# Side-chain substitutions in a minibinder against a DUF192 protein

The target is a DUF192 domain-containing protein from Bacteriovoracales, and the sequence may represent one domain of it.

Target sequence: MKFITNSSHILSTFFVFLLLTLGTHSHAQFINPKWAEKIMITPKNNEIKVSWAVSEEEKQQGLSGLKANKMKKSEGLVFVYQQEMPLKFWMPDTHFDLDIIFLDKNFKVIAIETLPHYPSRNEPQKIPTTKVYQGQFVLELHAGMAKNYGITKGSQLKWKKALDQKFQKSLGIK

Starting minibinder: MSELFEHILLEHEFTANGKVYRLEMNPKGLVRVRVFDVDDLETPLEEFIIPMPPTDDPKLQRGYFEVAIEMVKEIAA

Structure prediction before any mutation:
């Protein structure tokens, strides 16, 4: 992994500057206008309107600070990583319960955990967390929606319109 | 480039399974994790960032850093 040091210093610098402008106690914004929303198709043929968290700043924000009524039950947030890696998610300053769905590079479900809300940044050791799973994407939904959609371990999630190559490159997917 | 980790608030190092894990937290709540082979401490095998909630409170900074350490120990196991 000799190349990581060179790539890391360039990408990390730009992402951290964005975190500085957005990471100070601001209220969460669910819709991120930088990334086009896409329609994910569930095993039961439901439609999930997906927003994206791609930069480290966007992932640091996640759904923290967001009130439950600012995200529709038919909406979801997808966290994007450049390659499959060990992932562990948690609930700092999170105001409603979430289904946290770990996905492989093909959007196949690896694992699902439901975590309770924790509307505080205090007592970090008490913040609910998932186990570690190897994955490349994470889909967050209102708790219970995975069950309603028929999403289980091994489910293949699909796109209403295939993600074109230009969009995938903009997400940094390898 | 002046690194995002030019100023380090907290640092920790541990060894597990032939690898050395170095963790460094900056004032913005980002934790840089660099992983080395015990026999080569100059070129990291991996480098990634764990983004913790930003805070100006030193007690919370330490609390978040300890959580990051535990997360990395779980991955290293």
């Amino acid at each position: 992994m000799k190349f990581i040091t060179n790539s890391s210093h360039i990408l990390s610098t730009f992402f951290v500057f964005l975190l500085l402008t957005l990471g100070t106690h601001s209220h969460a914004q669910f819709i991120n206008p930088k990334w086009a929303e896409k329609i994910m198709i569930t095993p039961k043929n439901n439609e999930i309107k997906v927003s994206w968290a791609v930069s480290e700043e966007e992932k640091q924000q996640g759904l923290s600070g967001l009130k439950a009524n600012k995200m529709k039950k038919s909406e979801g947030l997808v966290f994007v990583y450049q390659q499959e890696m060990p992932l562990k998610f948690w609930m700092p300053d999170t105001h409603f319960d979430l289904d946290i769905i770990f996905l492989d590079k093909n959007f196949k479900v690896i694992a699902i955990e439901t975590l309770p809300h924790y509307p505080s940044r205090n007592e970090p050791q008490k913040i609910p967390t998932t186990k570690v799973y190897q994955g490349q994407f994470v889909l967050e939904l209102h708790a219970g929606m995975a069950k309603n959609y028929g999403i289980t371990k091994g489910s293949q999630l699909k796109w209403k319109k295939a993600l074109d190559q230009k969009f995938q490159k903009s997400l940094g997917i390898k | 480039m002046s690194e995002l980790f030019e100023h380090i608030l907290l640092e920790h190092e541990f060894t597990a399974n032939g690898k050395v894990y170095r963790l460094e937290m900056n004032p913005k709540g980002l934790v840089r994790v660099r992983v080395f082979d015990v026999d080569d401490l100059e070129t990291p095998l991996e480098e990634f960032i764990i983004p913790m909630p930003p805070t100006d409170d030193p007690k919370l900074q330490r609390g978040y850093f300890e959580v990051a350490i535990e997360m990395v120990k779980e991955i290293a196991a």

Every structure and binding outcome below is a computed prediction, with no measurement behind it.

## The binder's helix and neighbouring strands

The first variant changed binder Glu47 to Lys, Tyr64 to Phe and Glu74 to Asn. Glu47, on a strand, grazed target Ile4 and Thr5. On the helix, Tyr64 lay against target Trp90 and Pro124 and hydrogen-bonded to the Arg121 backbone, while Glu74 formed a salt bridge with target Lys88 and touched Val132.

Computed binding went down sharply, so the starting design remained the baseline, the best design so far and the parent of the next variant. The binder shifted, and Lys47 and Asn74 found no lasting partners. Phe64 still packed but lacked the hydroxyl for hydrogen bonding. Losing either polar interaction could have been costly.

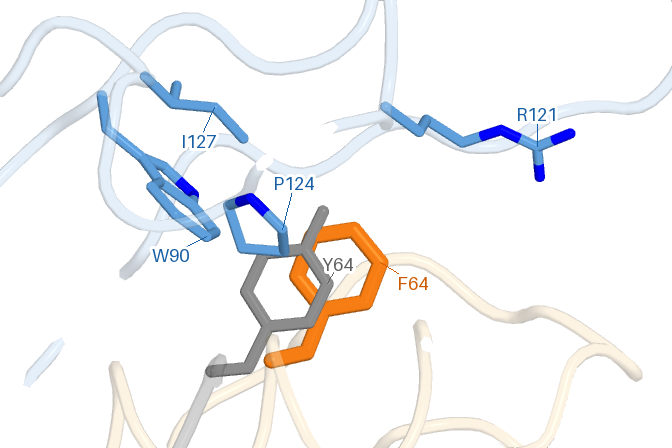
Tyr64 to Phe, with the old side chain in gray, the new one in orange, and target Trp90, Arg121, Pro124 and Ile127 in blue. Only one of the repeated predictions is pictured each time, with dashes for its possible hydrogen bonds; the description keeps to bonds found in a majority of the models.

Next came binder Leu45 to Glu, Arg62 to Gln and Val67 to Pro. Leu45 brushed target Met1 and Ile4, Arg62 had no regular partner, and Val67 rested on target Trp90, Pro124 and Gln125. The result was a large predicted loss, and the complex could not be modelled reliably. Proline cannot donate the backbone hydrogen bond a helix needs, making it a plausible but unproven culprit.

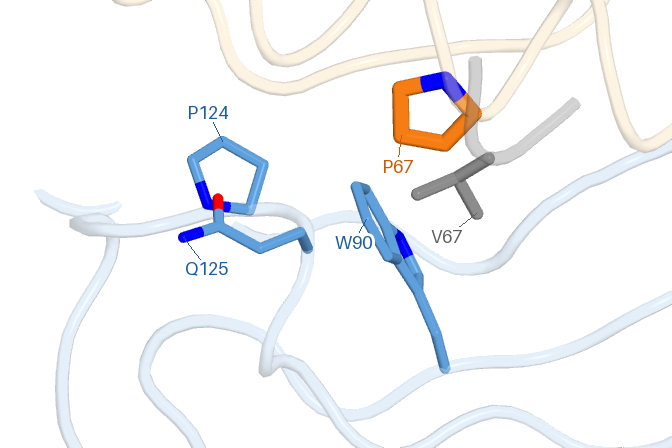
Val67 to Pro, with target Trp90, Pro124 and Gln125.

Another variant combined binder Leu30 to Thr, Met52 to Ile and Glu74 to Gln, the last at the salt bridge. Strand residue Leu30 just reached target Gln60. Met52, in a loop, bonded to Gln60 through its backbone and leaned on target Trp90.

This variant underperformed badly in silico. In a shifted pose, Thr30 still grazed Gln60 and binder Tyr64 picked up target Ile127. Ile52 kept the backbone bond but lost Trp90, and Gln74 offered target Lys88 only a neutral hydrogen bond. Lost packing and lost charge pairing may both have contributed.

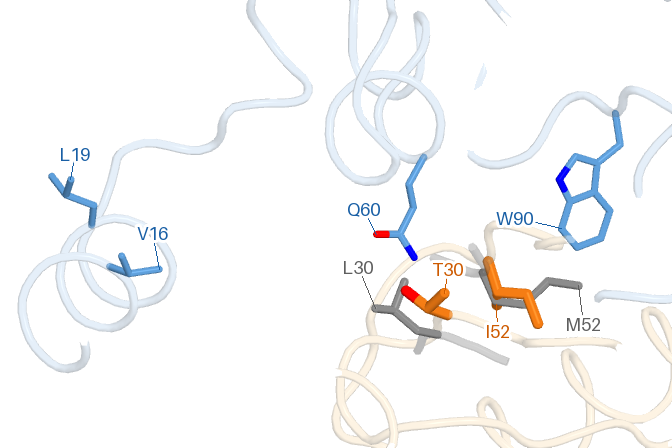
Met52 to Ile and Leu30 to Thr, with target Val16, Leu19, Gln60 and Trp90.

Binder Met1 to Arg, Leu60 to Ile and Ile75 to Leu followed. Met1 had no consistent contact, while on the helix Leu60 packed against target Pro124, and Ile75 against target Pro86 and Val132.

Computed binding went down. Arg1 stayed unengaged, Leu75 kept both partners, and Ile60 only skimmed target Arg121, Asn122 and Pro124. As the binder moved, its Pro53 gained target Arg121 and its Tyr64 gained Ile127, apparently too little to offset a looser fit at position 60.

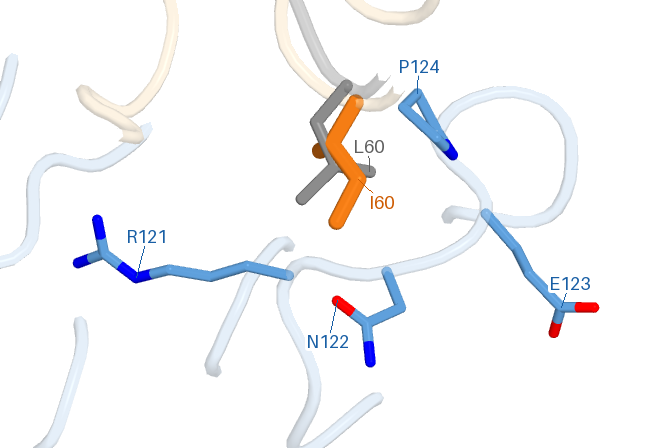
Leu60 to Ile, with target Arg121, Asn122, Glu123 and Pro124.

## Around target Gln60, Trp90 and Pro124

Binder Leu30, in light contact with target Gln60, was changed to Ile alone. The variant was expected to be a weaker binder. Ile30 made no stable contact, and the pose moved, separating binder Pro51 from target Gln60 and Pro53 from target Pro92, and breaking the backbone bond from binder Pro54 to target Arg121. Isoleucine branches closer to the backbone than leucine, and that difference in shape may have unsettled the nearby loop.

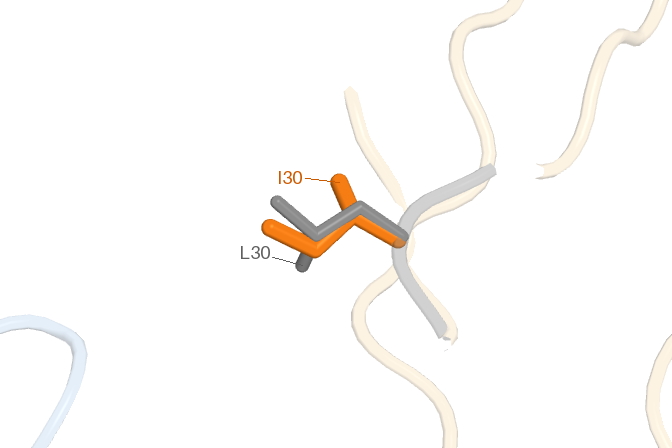
Leu30 to Ile, with the old binder laid onto the new pose and no target residue near enough to draw.

The next variant took binder Leu4 to Ala, Leu60 to Asp and Ile75 to Tyr. Leu4, in a loop, had no steady partner, whereas the other two covered target Pro124 and the Pro86–Val132 patch, respectively. A large predicted loss followed, with no trustworthy pose. A charge against a proline ring and a bulky aromatic in an isoleucine's place were both possible causes.

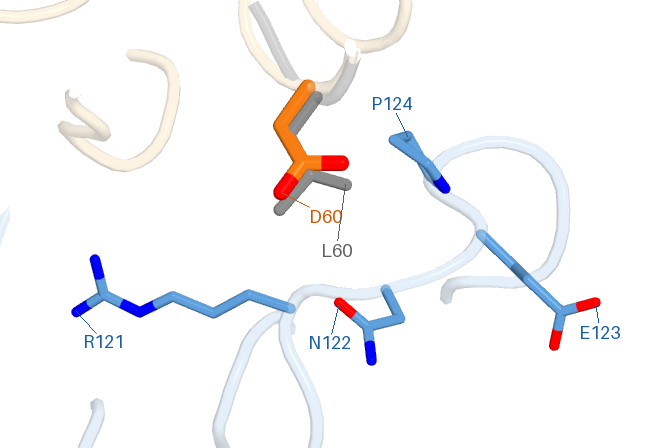
Leu60 to Asp, with target Arg121, Asn122, Glu123 and Pro124.

Binder Met52, the loop residue touching target Gln60 and Trp90, was then changed to Lys. Computed binding fell steeply, and the binder could no longer be placed with confidence. Both side chains are long and flexible, so the likely problem was bringing a charged tip into a site suited to nonpolar packing.

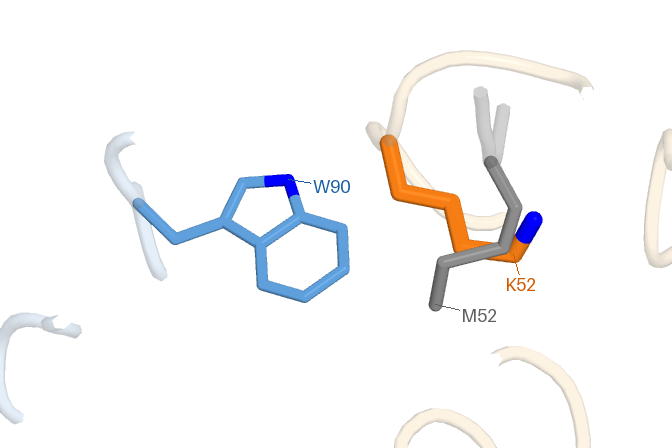
Met52 to Lys, with the variant laid onto the earlier design's pose beside target Trp90.

## The interface rim and the Pro124 patch

Binder Pro44, a loop residue that grazed target Met1, became Tyr. Computed binding was essentially unchanged, and the substitution was not kept. The pose shifted and Tyr44 found no regular partner, suggesting that this position contributed little.

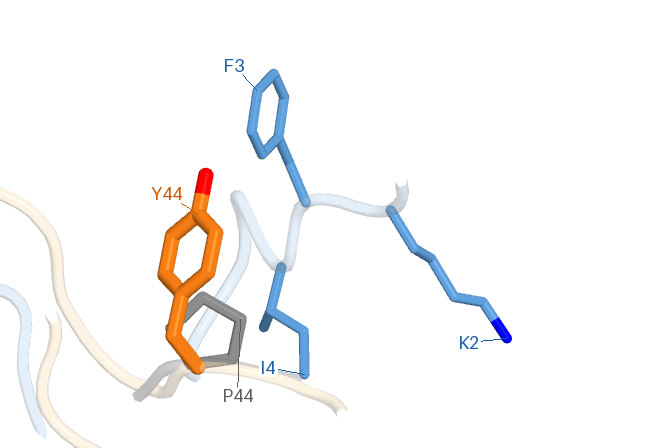
Pro44 to Tyr, with the old binder laid onto the new pose near target Lys2, Phe3 and Ile4.

Binder Glu47 to Tyr, Ile49 to Thr and Tyr64 to Trp came together. Glu47 brushed target Ile4 and Thr5, its strand neighbour Ile49 brushed target Glu56, and Tyr64 bridged target Trp90, Pro124 and the Arg121 backbone. The variant was expected to be a much weaker binder, and no dependable pose emerged. Tryptophan is bulkier than tyrosine and lacks its hydroxyl, though the strand substitutions may have shared the blame.

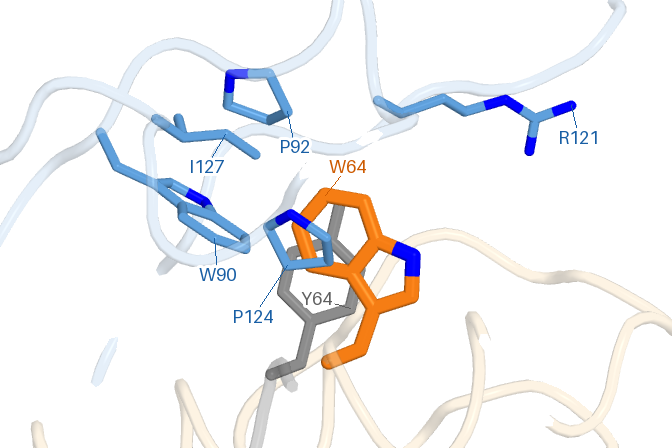
Tyr64 to Trp, with target Trp90, Pro92, Arg121, Pro124 and Ile127.

Binder Leu60 to Ile returned on its own, replacing the side chain that sat on target Pro124. It underperformed the baseline in silico. Ile60 packed against target Asn122 and Pro124 in a shifted pose, so lost contact did not explain the result. Leucine's shape, or its greater preference for helices, may have mattered in both variants carrying this substitution.

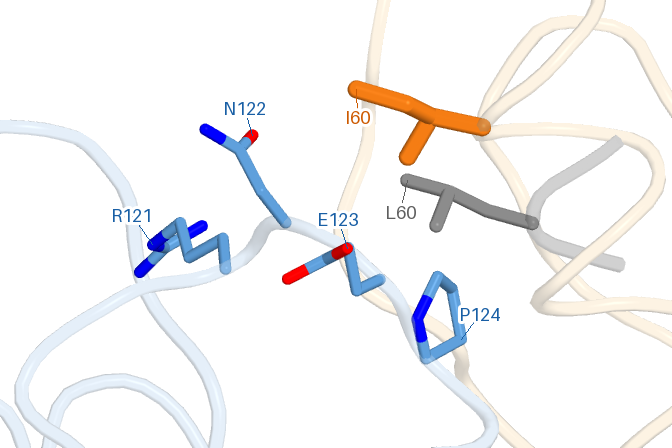
Leu60 to Ile as a single substitution, with target Arg121, Asn122, Glu123 and Pro124.

Binder Ile49, at the edge of target Glu56, was changed to Tyr. This brought a predicted loss. Tyr49 actually packed more fully against Glu56, so the contacts left the decline unexplained.

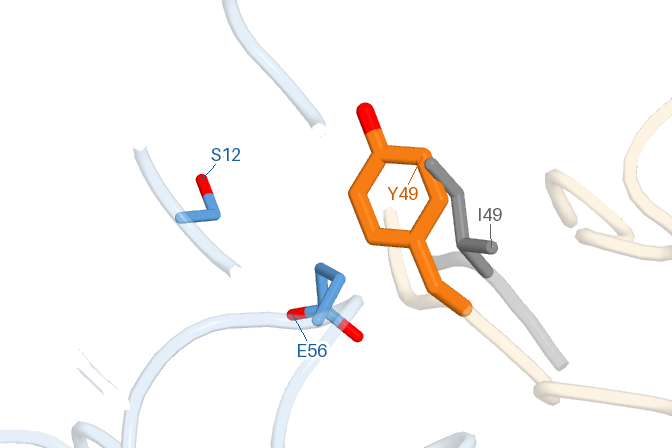
Ile49 to Tyr, with target Ser12 and Glu56.

## The loop around binder Met52

One variant combined binder Met52 to Leu, Pro54 to Lys and Val67 to Asp. Met52 engaged target Gln60 and Trp90, the Pro54 backbone bonded to target Arg121, and Val67 touched target Trp90, Pro124 and Gln125.

Computed binding went down. Leu52 preserved both interactions, but Lys54 lost the bond and merely grazed Gln60 and Arg121, while Asp67 lost Gln125. A positive charge beside arginine and a negative one against nonpolar rings could each have been unfavorable.

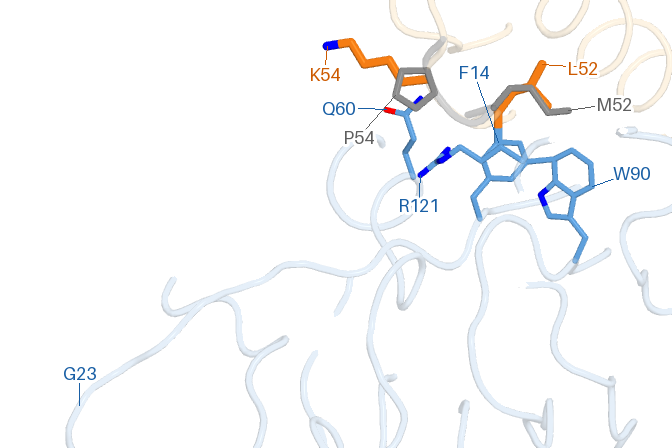
Pro54 to Lys and Met52 to Leu, with target Phe14, Gly23, Gln60, Trp90 and Arg121.

Binder Lys28 to Arg, Glu47 to His and Met52 to Phe were next. Loop residue Lys28 skimmed target Gln60, Glu47 skimmed target Ile4 and Thr5, and Met52 held its Gln60 and Trp90 contacts.

In silico, the variant underperformed by a wide margin. In the altered pose, Arg28 gained a backbone bond to Gln60, His47 brushed target Phe3 and Ile4, Phe52 kept both partners, and binder Pro53 reached target Arg121. Nothing in these contacts accounted for the drop.

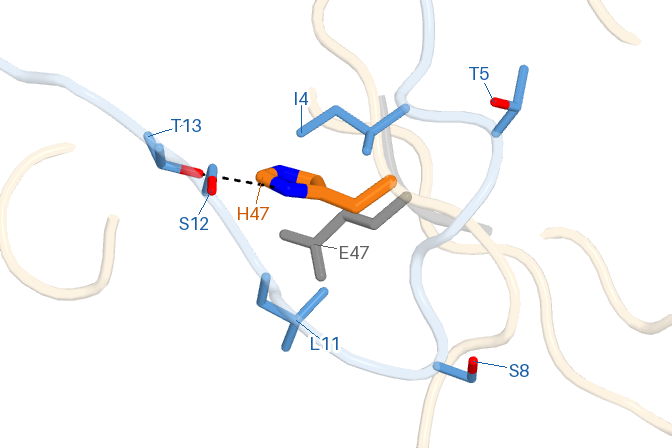
Glu47 to His, with target Ile4, Thr5, Ser8, Leu11, Ser12 and Thr13.

Another variant changed binder Pro51 to Val, Met52 to Ala and Pro54 to Val. Pro51, ending a strand, packed against target Gln60, just ahead of the loop's contacts with target Gln60, Trp90 and Arg121.

The predicted loss was large. The binder moved, and Val51 kept Gln60 while adding a backbone bond to target Phe14. However, Ala52 no longer reached Trp90 and Val54 lost the Arg121 bond. Removing two prolines may also have loosened the segment.

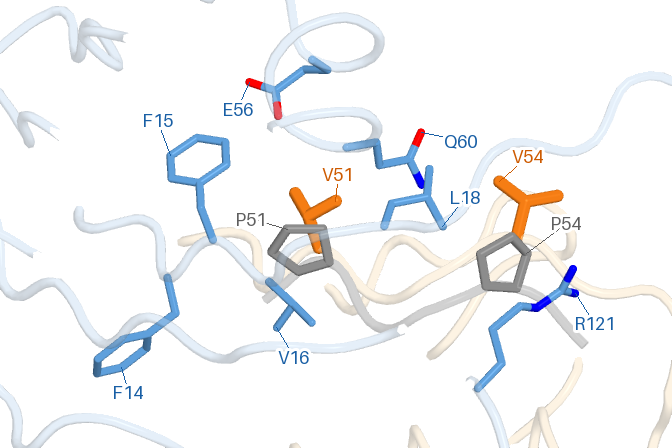
Pro51 to Val and Pro54 to Val, with target Phe14, Phe15, Val16, Leu18, Glu56, Gln60 and Arg121.

## The Lys88, Gln60 and Arg121 sites

Binder Glu74, which paired with target Lys88 and touched Val132, became Phe. Computed binding went down sharply. Phe74 made no lasting contact, and in the shifted pose binder Met71 left target Trp90 while Pro53 met target Leu20. Together with the Asn and Gln variants, this suggested that the site needed a negative charge.

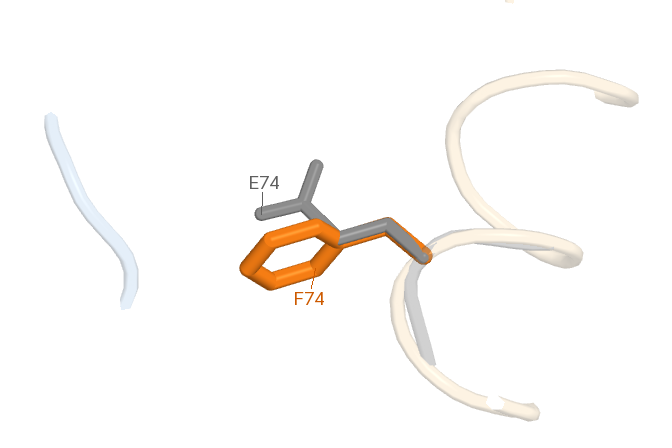
Glu74 to Phe, with the old binder laid onto the new pose and no target residue within drawing range.

Binder Leu30, which only grazed target Gln60, was changed to Phe. The variant strongly outperformed the starting design in silico and became the baseline. With the pose adjusted, Phe30 packed against target Glu56, Glu57 and Gln60. These polar helix residues have nonpolar stems, and the ring probably covered a surface that Leu, Ile and Thr were too small to span.

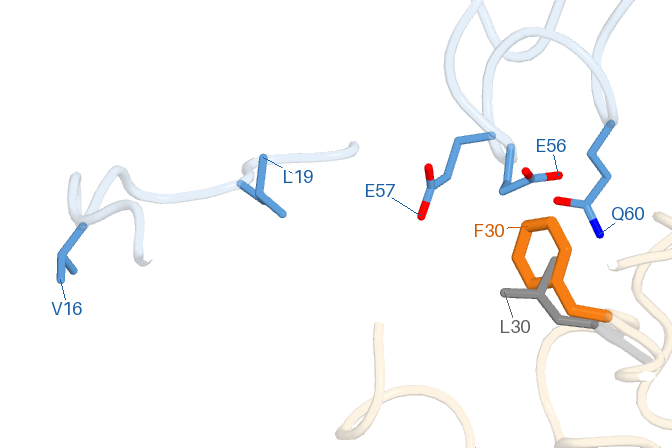
Leu30 to Phe, with target Val16, Leu19, Glu56, Glu57 and Gln60.

On this baseline, binder Leu4 went to Met, Pro53 to Met and Met71 to Phe. Leu4 now brushed target Glu57, loop residue Pro53 packed on target Pro92, and helix residue Met71 lay against target Lys88 and Trp90.

The outcome was a predicted gain, and all three substitutions were carried forward. The pose shifted again. Met4 grazed Glu56 and Glu57, Met53 reached Arg121 as well as Pro92, and Phe71 kept Lys88 while trading Trp90 for target Val132. Broader nonpolar packing may have helped, but no substitution could be credited alone.

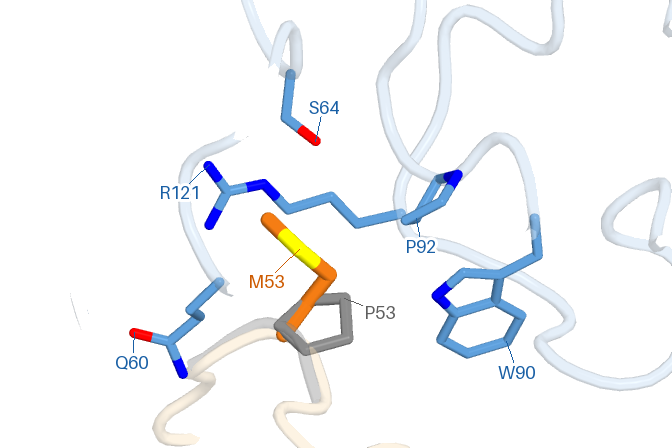
Pro53 to Met, with target Gln60, Ser64, Trp90, Pro92 and Arg121.

Binder Pro54, now packing on target Gln60 as well as bonding to Arg121, was changed to Asn. Computed binding held about level, and the baseline stayed. In a shifted pose, Asn54 gave up the packing but kept the backbone bond, which Lys and Val had lost in earlier variants. That bond may have mattered more than the proline ring.

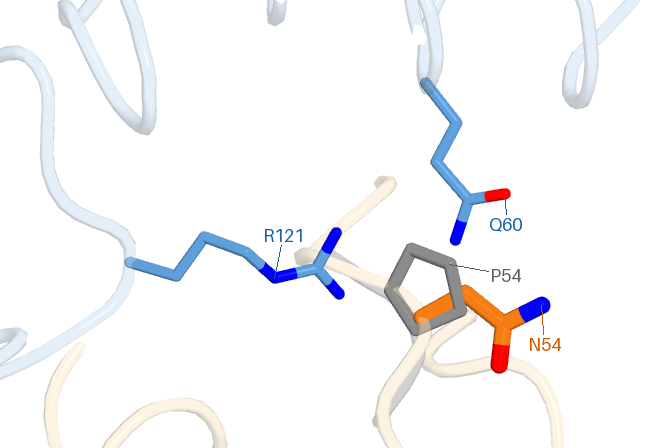
Pro54 to Asn, with the old binder laid onto the new pose beside target Gln60 and Arg121.

## The interface as a whole

The best design carried Leu4 to Met, Leu30 to Phe, Pro53 to Met and Met71 to Phe. Its interface was modelled with confidence, and it was expected to be a much stronger binder than the starting design.

Final minibinder: MSEMFEHILLEHEFTANGKVYRLEMNPKGFVRVRVFDVDDLETPLEEFIIPMMPTDDPKLQRGYFEVAIEFVKEIAA

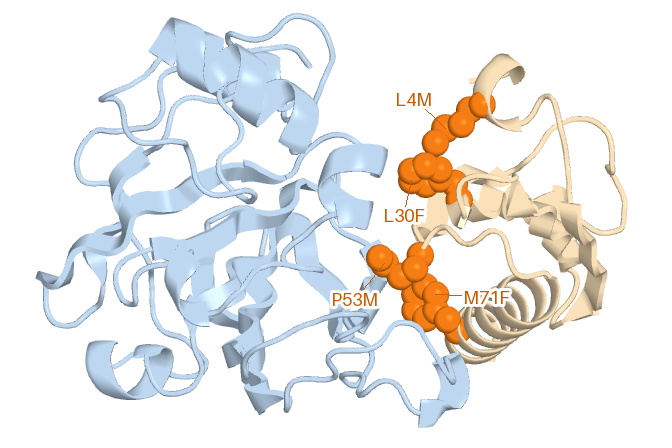
The final complex, with the target in pale blue, the binder in pale orange and the side chains that differ from the start as orange spheres.

The predictions favor an aromatic ring at binder position 30, spread across target Glu56, Glu57 and Gln60. In the binder's loop, they favor nonpolar Met52 against target Trp90 and preserved backbone bonds to target Gln60 and Arg121, with Pro or Asn at position 54.

Along the binder's helix, they favor Leu60, Tyr64 and Val67 around target Pro124 and Trp90, an acidic Glu74 opposite target Lys88, and aliphatic Ile75 on target Pro86 and Val132. Met4, Met53 and Phe71 are supported only as a set, and the evidence for Tyr64, Val67 and Ile75 also comes from combined substitutions.

They disfavor Ile at binder positions 30 and 60, Tyr at 49, Lys at 52 and loss of the charge at 74. Less certainly, they argue against proline within the helix or acidic residues on its nonpolar face.